The target is a bacterial YubB ferredoxin-like domain-containing protein.

Target sequence: MGYRSEVGFACDPIVKEIIKTVSEWNKDLRQLINDGDDLTHDKEQGRWRWDWVKWYEGYPEIDTMERIMQFVENAEMQGLSYDSFGFIRIGEDYGDIEQKGAPFEFDLYVNRSVEI

Starting nanobody, numbered sequentially along the chain: QVQLQESGGGLVQAGGSLRLSCAASERTLSIKTLGWFRQGPGKEREFAAAINTASRRTYYADSVKGRFTISRDNDKNTVYLQMNSLKPDDTAVYYCAASNTYSEALRRLPSGYVYWGQGTQVTVSS

Computed backbone of the complex, before any changes:
């Protein structure tokens, strides 16, 4: 069956343009983006959610997305830095939460509650 | 190079309202925070309001909270400051500003902003 995650990603317009450009030439990334729920509320910004995804190192579409995030975090050039995007992954195991960039700046957060 | 231009300033009686506009000369992909600052006679430039362009969260100086509202129109590349219940102490030159950071520490500081408008005078009479 495979280990699954819930993933949220949001970004500034410059990062959205990078993703768009890479997707024109990389069908694996294009498929990942197309499979996501597009939750964009600002036309120029990107905002996607994947509710049940194998976010695995070694998968071409995942590796490509991870490399884009790494590039943006390390660029330190006009408008590209760690706060140009937000990323959260929540795995099936309790406490398996991964965050990159600046999710809070994009209203991206973990929402958990106690059900009684 | 981003050019910011304020408009909407003028003379108004205390208790009145004004709406300031700030138009950007071109679209920029790197702007993260938009803000309004003001400088009263003999005073330093001080923070009035800001908006986070990603979350659209708004922030206000205590002196204007509840009376001023910052908003943005992405389609027009314009940010607004609606000023209600104006007081003589609100008399100042109002500056529009833009920054490349979402930093909370820099949001209220003029040094955190990269682009500035020329300012528009607001005068509130008794």
């Amino acid at each position: 069956m495979g280990y699954r995650s819930e993933v949220g990603f949001a970004c500034d317009p410059i990062v959205k343009e990078i993703i768009k450009t890479v997707s024109e030439w990389n069908k694996d990334l294009r498929q990942l983006i197309n499979d996501g729920d597009d939750l964009t509320h600002d036309k120029e910004q990107g905002r996607w959610r994947w509710d049940w995804v194998k976010w695995y190192e070694g998968y071409p579409e995942i590796d490509t997305m991870e490399r884009i995030m790494q590039f943006v975090e390390n660029a330190e050039m006009q408008g590209l830095s760690y706060d140009s995007f937000g990323f959260i992954r929540i795995g099936e195991d309790y406490g398996d939460i991964e965050q990159k960039g600046a999710p809070f700046e994009f209203d991206l957060y973990v929402n958990r509650s106690v059900e009684i | 190079q981003v050019q910011l231009q304020e408009s909407g300033g003028g003379l108004v009686q205390a208790g009145g309202s004004l709406r300031l506009s700030c138009a950007a000369s071109e679209r920029t992909l790197s702007i993260k925070t938009l803000g309004w600052f003001r400088q009263g006679p003999g005073k330093e430039r001080e923070f009035a309001a800001a908006i986070n362009t990603a979350s659209r969260r708004t922030y206000y100086a205590d002196s204007v909270k509840g009376r001023f509202t910052i908003s943005r129109d992405n389609d027009k590349n314009t940010v607004y400051l609606q000023m209600n219940s104006l007081k003589p102490d609100d008399t100042a030159v109002y500056y529009c500003a833009a920054s490349n950071t979402y930093s909370e520490a820099l949001r209220r500081l003029p040094s955190g902003y990269v682009y500035w408008g020329q300012g528009t005078q607001v005068t509130v009479s008794s």

All structures here are computed, and the effects on binding are estimates drawn from them, with no experimental test.

## Variant 1: N100L

With N100L in CDR3, the nanobody is predicted to bind more tightly than the starting design. Asparagine makes no lasting contact here, whereas leucine rests against the target's loop residues Q78 and G79, probably burying their surface with its nonpolar side chain. Elsewhere, binder K32 gains packing with target G79 and S84, and binder R56 loses its salt bridge to target D42. This variant becomes the reference, the best design so far.

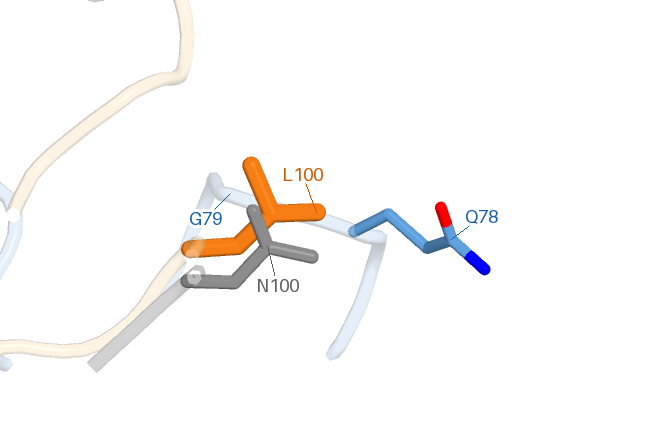
N100L beside target Q78 and G79, with the old side chain in gray, the new one in orange and target residues in blue. Dashes in these pictures mark polar contacts in a single prediction; only those that persist from model to model count as bonds in the text.

## Variant 2: K32Y, N52R, Y102H

Combining K32Y in CDR1, N52R in CDR2 and Y102H in CDR3 makes binding far less likely, by the model, and no reliable complex emerges. In the reference, K32 forms salt bridges with target D12 and D83, N52 hydrogen-bonds to target E105, and Y102 lies against target D12, D83, E105 and F106. Removing a positive charge from this acidic patch may be costly, but the three effects cannot be separated. None is kept.

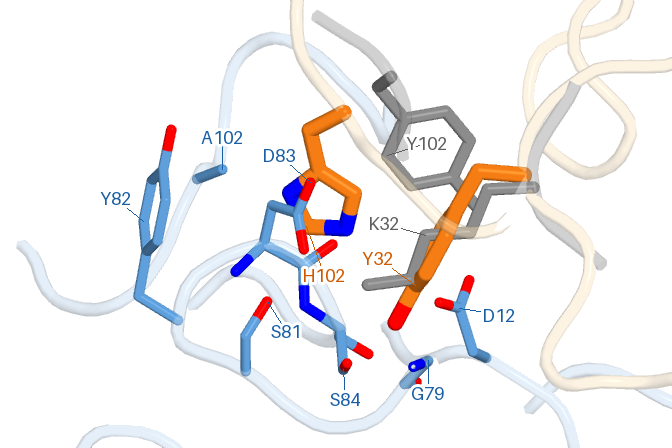
K32Y and Y102H, laid onto the reference pose, near target D12, G79, D83 and S84.

## Variant 3: Y102R

Y102R comes out ahead in the prediction. Tyrosine's hydrogen bond to target D12 gives way to a salt bridge. Arginine keeps the main-chain bond to target D83 and the contact with E105, and adds a hydrogen bond to the D83 backbone. Binder N52 also gains a bond to the backbone of target E105. A positive charge among these carboxylates seems worth more than the ring's lost packing, including that with target F106. R102 is carried forward.

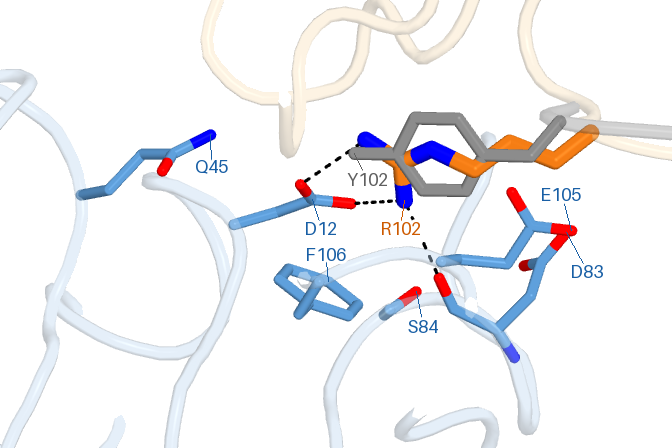
Y102R among target D12, D83, E105 and F106.

## Variant 4: R57Y

The CDR2 substitution R57Y underperforms by a wide margin in silico, leaving the nanobody without a dependable placement. R57 lies against target F104, hydrogen-bonds to its backbone and forms a salt bridge with target D107. Tyrosine could offer a packing surface but cannot supply the charge, which may explain the loss. R57 stays.

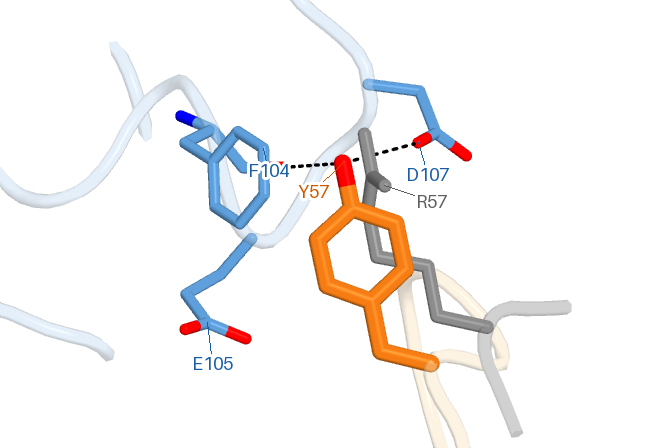
R57Y near target F104, E105 and D107.

## Variant 5: T33V

T33V, in CDR1, is predicted to bind more weakly. Neither threonine nor valine holds a contact with the target, so the contacts do not explain the result. The hydroxyl that valine replaces with a methyl group might help shape the binder's own loop. The reference is unchanged.

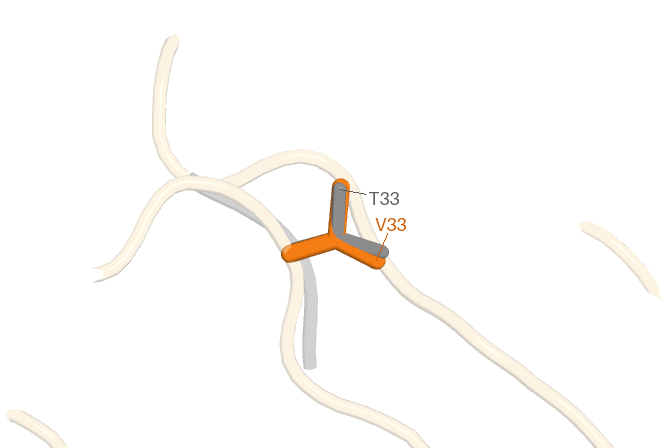
T33V, with no target residue close enough to be drawn.

## Variant 6: L29T

Substituting L29T in CDR1 puts the design behind in the prediction. Both side chains touch P13 and I14 in a target helix, but the backbone-to-backbone hydrogen bond with I14 disappears, as does the salt bridge from binder R27 to target E17. The shorter, more polar threonine plausibly seats the loop less well on this hydrophobic patch. L29 is retained.

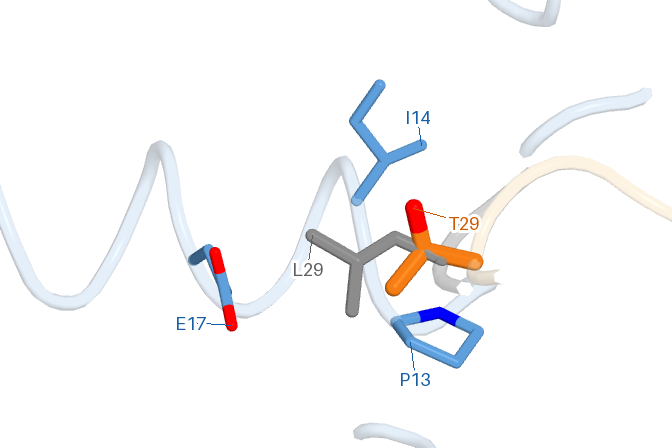
L29T beside target P13, I14 and E17.

## Variant 7: S30F

The CDR1 substitution S30F outperforms the reference in silico. Serine only grazes target I14, Q78 and G79, while phenylalanine settles against I14 and G79. Its ring probably fills space between the target's helix and loop, extending the nonpolar contact made by neighboring binder L29. Binder framework residue N74 also picks up a hydrogen bond to target D42. F30 joins the reference.

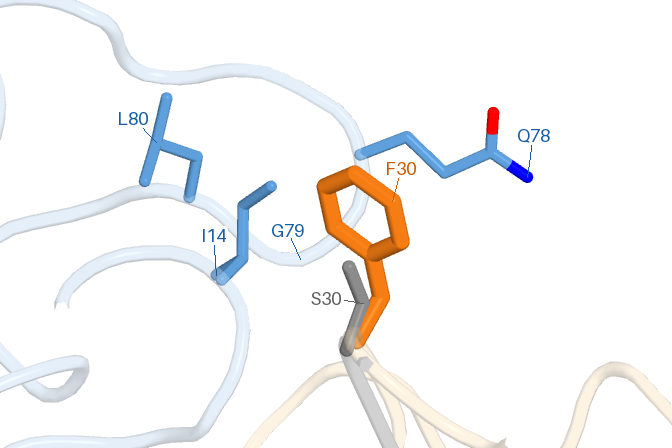
S30F with target I14, Q78, G79 and L80.

## Variant 8: N52L, R56K, R57W

With N52L, R56K and R57W together in CDR2, the nanobody is much less likely to bind, by the model, which finds no convincing arrangement for the pair. Leucine cannot reproduce the hydrogen bond from N52 to target E105, and tryptophan cannot replace the salt bridge from R57 to target D107. R56 has no persistent contact in this reference. The result echoes R57Y, although no single substitution can be blamed. All three are dropped.

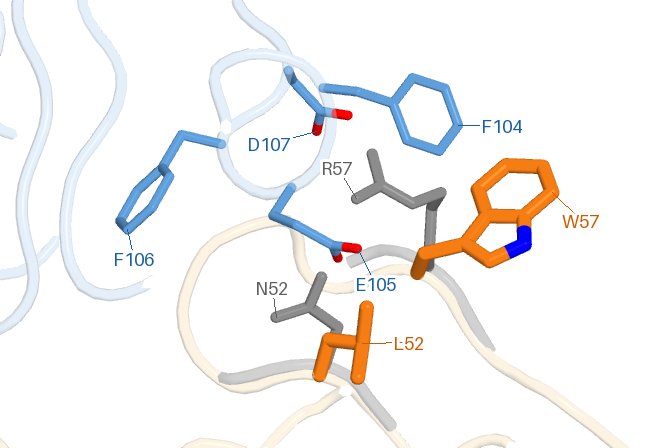
R57W and N52L, laid onto the reference pose, near target F104, E105, F106 and D107.

## Variant 9: T28S, S55N, S103E

The combination of T28S in CDR1, S55N in CDR2 and S103E in CDR3 is predicted to bind more tightly. Where S55 only brushes target E105 and D107, the longer N55 sits against E105 and hydrogen-bonds to its backbone. Binder A54 gains a main-chain bond to target Q45. S28 gives up threonine's faint contact with target P13, and E103 just reaches target Y82, where serine had no regular partner. N55 shows the clearest new interaction, but the gain belongs to the set. All three enter the reference.

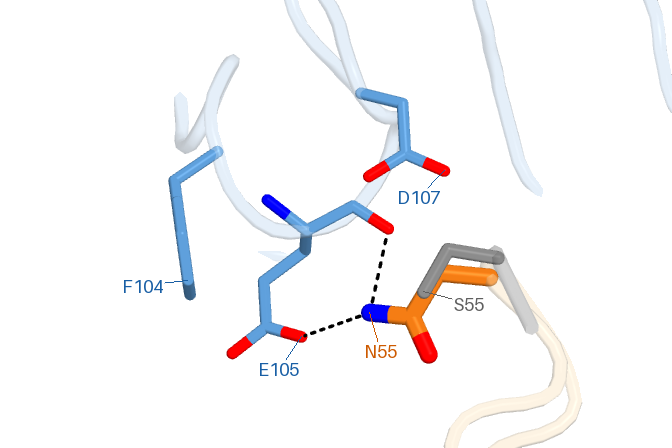
S55N beside target F104, E105 and D107.

## Variant 10: L29G, R56K, L100S

Together, L29G, R56K and L100S come out far behind in the prediction. Glycine loses L29's packing with target P13, I14 and E17 and its backbone bond to I14, leaving only glancing contacts. Serine merely skims target Q78 and G79. R56 bridges to target D42 in the current reference, and lysine does the same. New contacts appear, including binder F30 and Y115 with target Q78, but do not compensate. Removing the two leucines is the likely cost, in unknown shares. The variant is set aside.

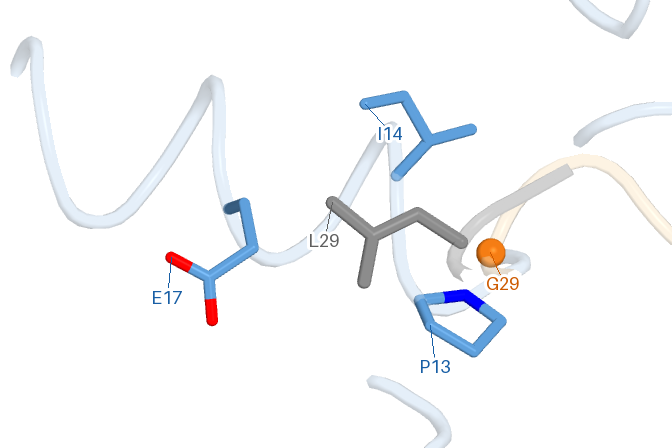
L29G near target P13, I14 and E17.

## Variant 11: L29I

L29I is predicted to bind much more weakly. Isoleucine keeps the packing with target P13 and I14 and the backbone bond to I14, but loses leucine's contact with target E17. The two side chains are equally large and similarly hydrophobic, so branching next to the backbone may be a poorer fit. The small change in contacts does not account for so large a drop. Leucine stays.

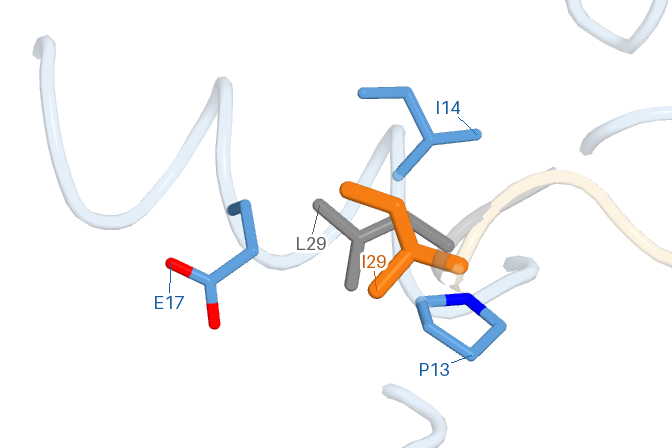
L29I against target P13, I14 and E17.

## Variant 12: L29V

The L29V variant underperforms in silico. Like isoleucine, valine preserves the contacts with target P13 and I14, including the backbone bond, and misses E17. This again suggests that leucine's shape and reach matter, though it leaves open why valine costs less than isoleucine. The reference stands.

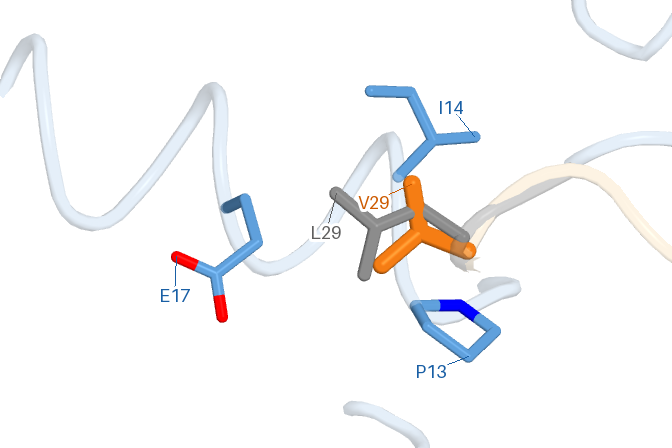
L29V against target P13, I14 and E17.

## Variant 13: R56K

On its own, R56K leaves predicted binding about the same. Lysine forms the salt bridge to target D42 just as arginine does, so either positive side chain appears adequate. This points to the other substitutions as the source of the losses in variants 8 and 10. With nothing gained, R56 remains.

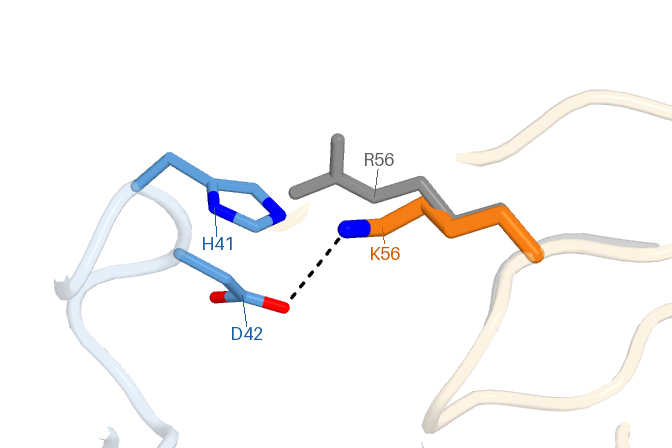
R56K near target H41 and D42.

## Variant 14: L100G

L100G makes the nanobody less likely to bind, by the model. Leucine's packing against target Q78 is exchanged for main-chain hydrogen bonds to Q78 and G79. These apparently do not make up for the missing nonpolar side chain, and glycine may also loosen CDR3. L100 is kept.

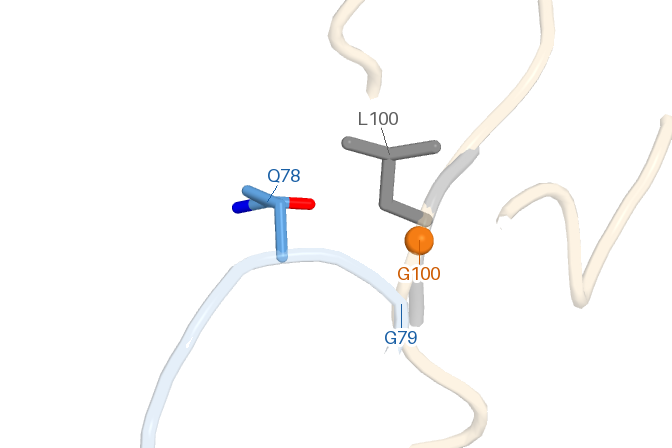
L100G beside target Q78 and G79.

## Variant 15: L29A

With L29A, the design underperforms the reference heavily in silico. Alanine still touches target P13 and I14 and holds the backbone bond to I14, but does not reach E17. A methyl group presumably covers too little of the helix, even with the main chain in place. The substitution is not adopted.

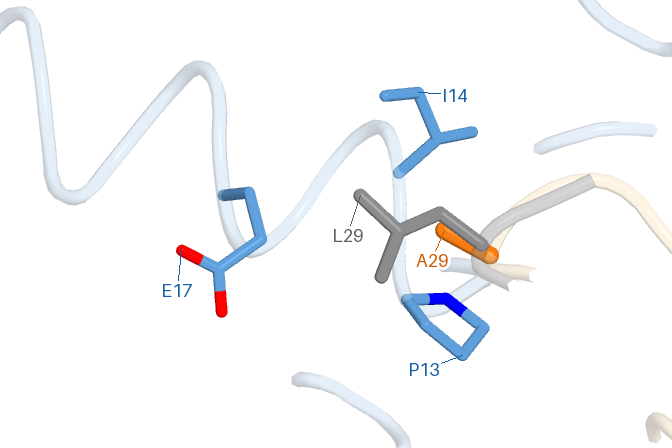
L29A near target P13, I14 and E17.

## Variant 16: L100R

L100R is predicted to bind more weakly. Arginine maintains the packing with target Q78 and adds a backbone-to-backbone bond with G79, so the contacts alone do not explain the decline. Its charge finds no salt-bridge partner and may be costly to shield from water, which is no issue for leucine. The reference keeps L100.

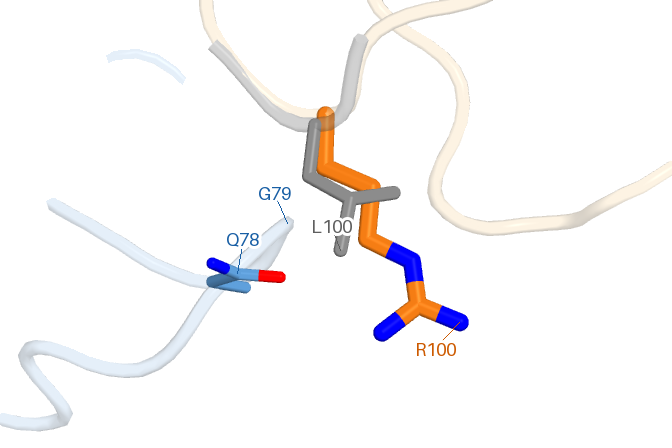
L100R beside target Q78 and G79.

## Variant 17: F30G, R57N, L109P

The variant carrying F30G in CDR1, R57N in CDR2 and L109P in CDR3 comes out behind in the prediction. Glycine surrenders the ring's packing with target I14 and hardly reaches G79. Asparagine loses both the contact with target F104 and the salt bridge to D107. Position 109 has no stable target contact before or after, and binder R102 no longer rests against target E105. Any of the substitutions could contribute, and none is carried forward.

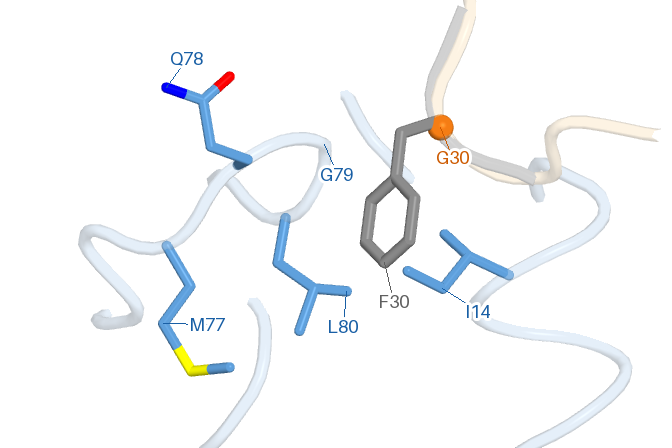
F30G near target I14, Q78 and G79.

## The best design and what the target favors

Variant 9 is the best overall, carrying T28S, S30F, S55N, N100L, Y102R and S103E. It is predicted to bind much more tightly than the start, with a confidently modeled interface.

Final sequence: QVQLQESGGGLVQAGGSLRLSCAASERSLFIKTLGWFRQGPGKEREFAAAINTANRRTYYADSVKGRFTISRDNDKNTVYLQMNSLKPDDTAVYYCAASLTREEALRRLPSGYVYWGQGTQVTVSS

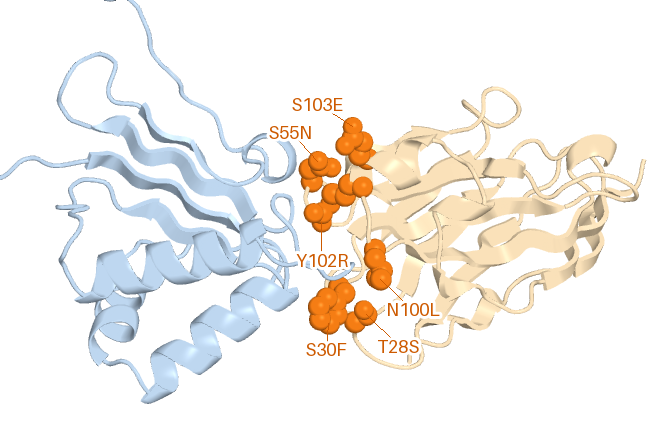
The final complex, with the target in pale blue, the binder in pale orange and side chains that differ from the start as orange spheres.

The predictions favor nonpolar side chains against the target's P13–I14 helix and Q78–G79 loop: leucine at binder position 29, phenylalanine at 30 and leucine at 100. Position 29 is especially selective, with threonine, valine, isoleucine and alanine all faring worse.

Around this patch, they favor positive charges facing the target's acidic residues. Binder R102 pairs with target D12, K32 with D83, and R57 with D107 while lying against F104. Position 56 meets target D42 about equally well with arginine or lysine. In CDR2, N52 and N55 hydrogen-bond to target E105, and the main chain of T53 and A54 bonds to target Q45. The framework adds salt bridges from R72 to target D42 and E44, and from D75 to target K43. Of these positions, only 56, 57 and 102 are tested singly, so support for the rest is less direct.

The predictions argue against shrinking or reshaping L29, replacing R57 with an aromatic residue, putting valine at 33, and trading L100 for glycine or arginine, even when that brings extra backbone hydrogen bonds.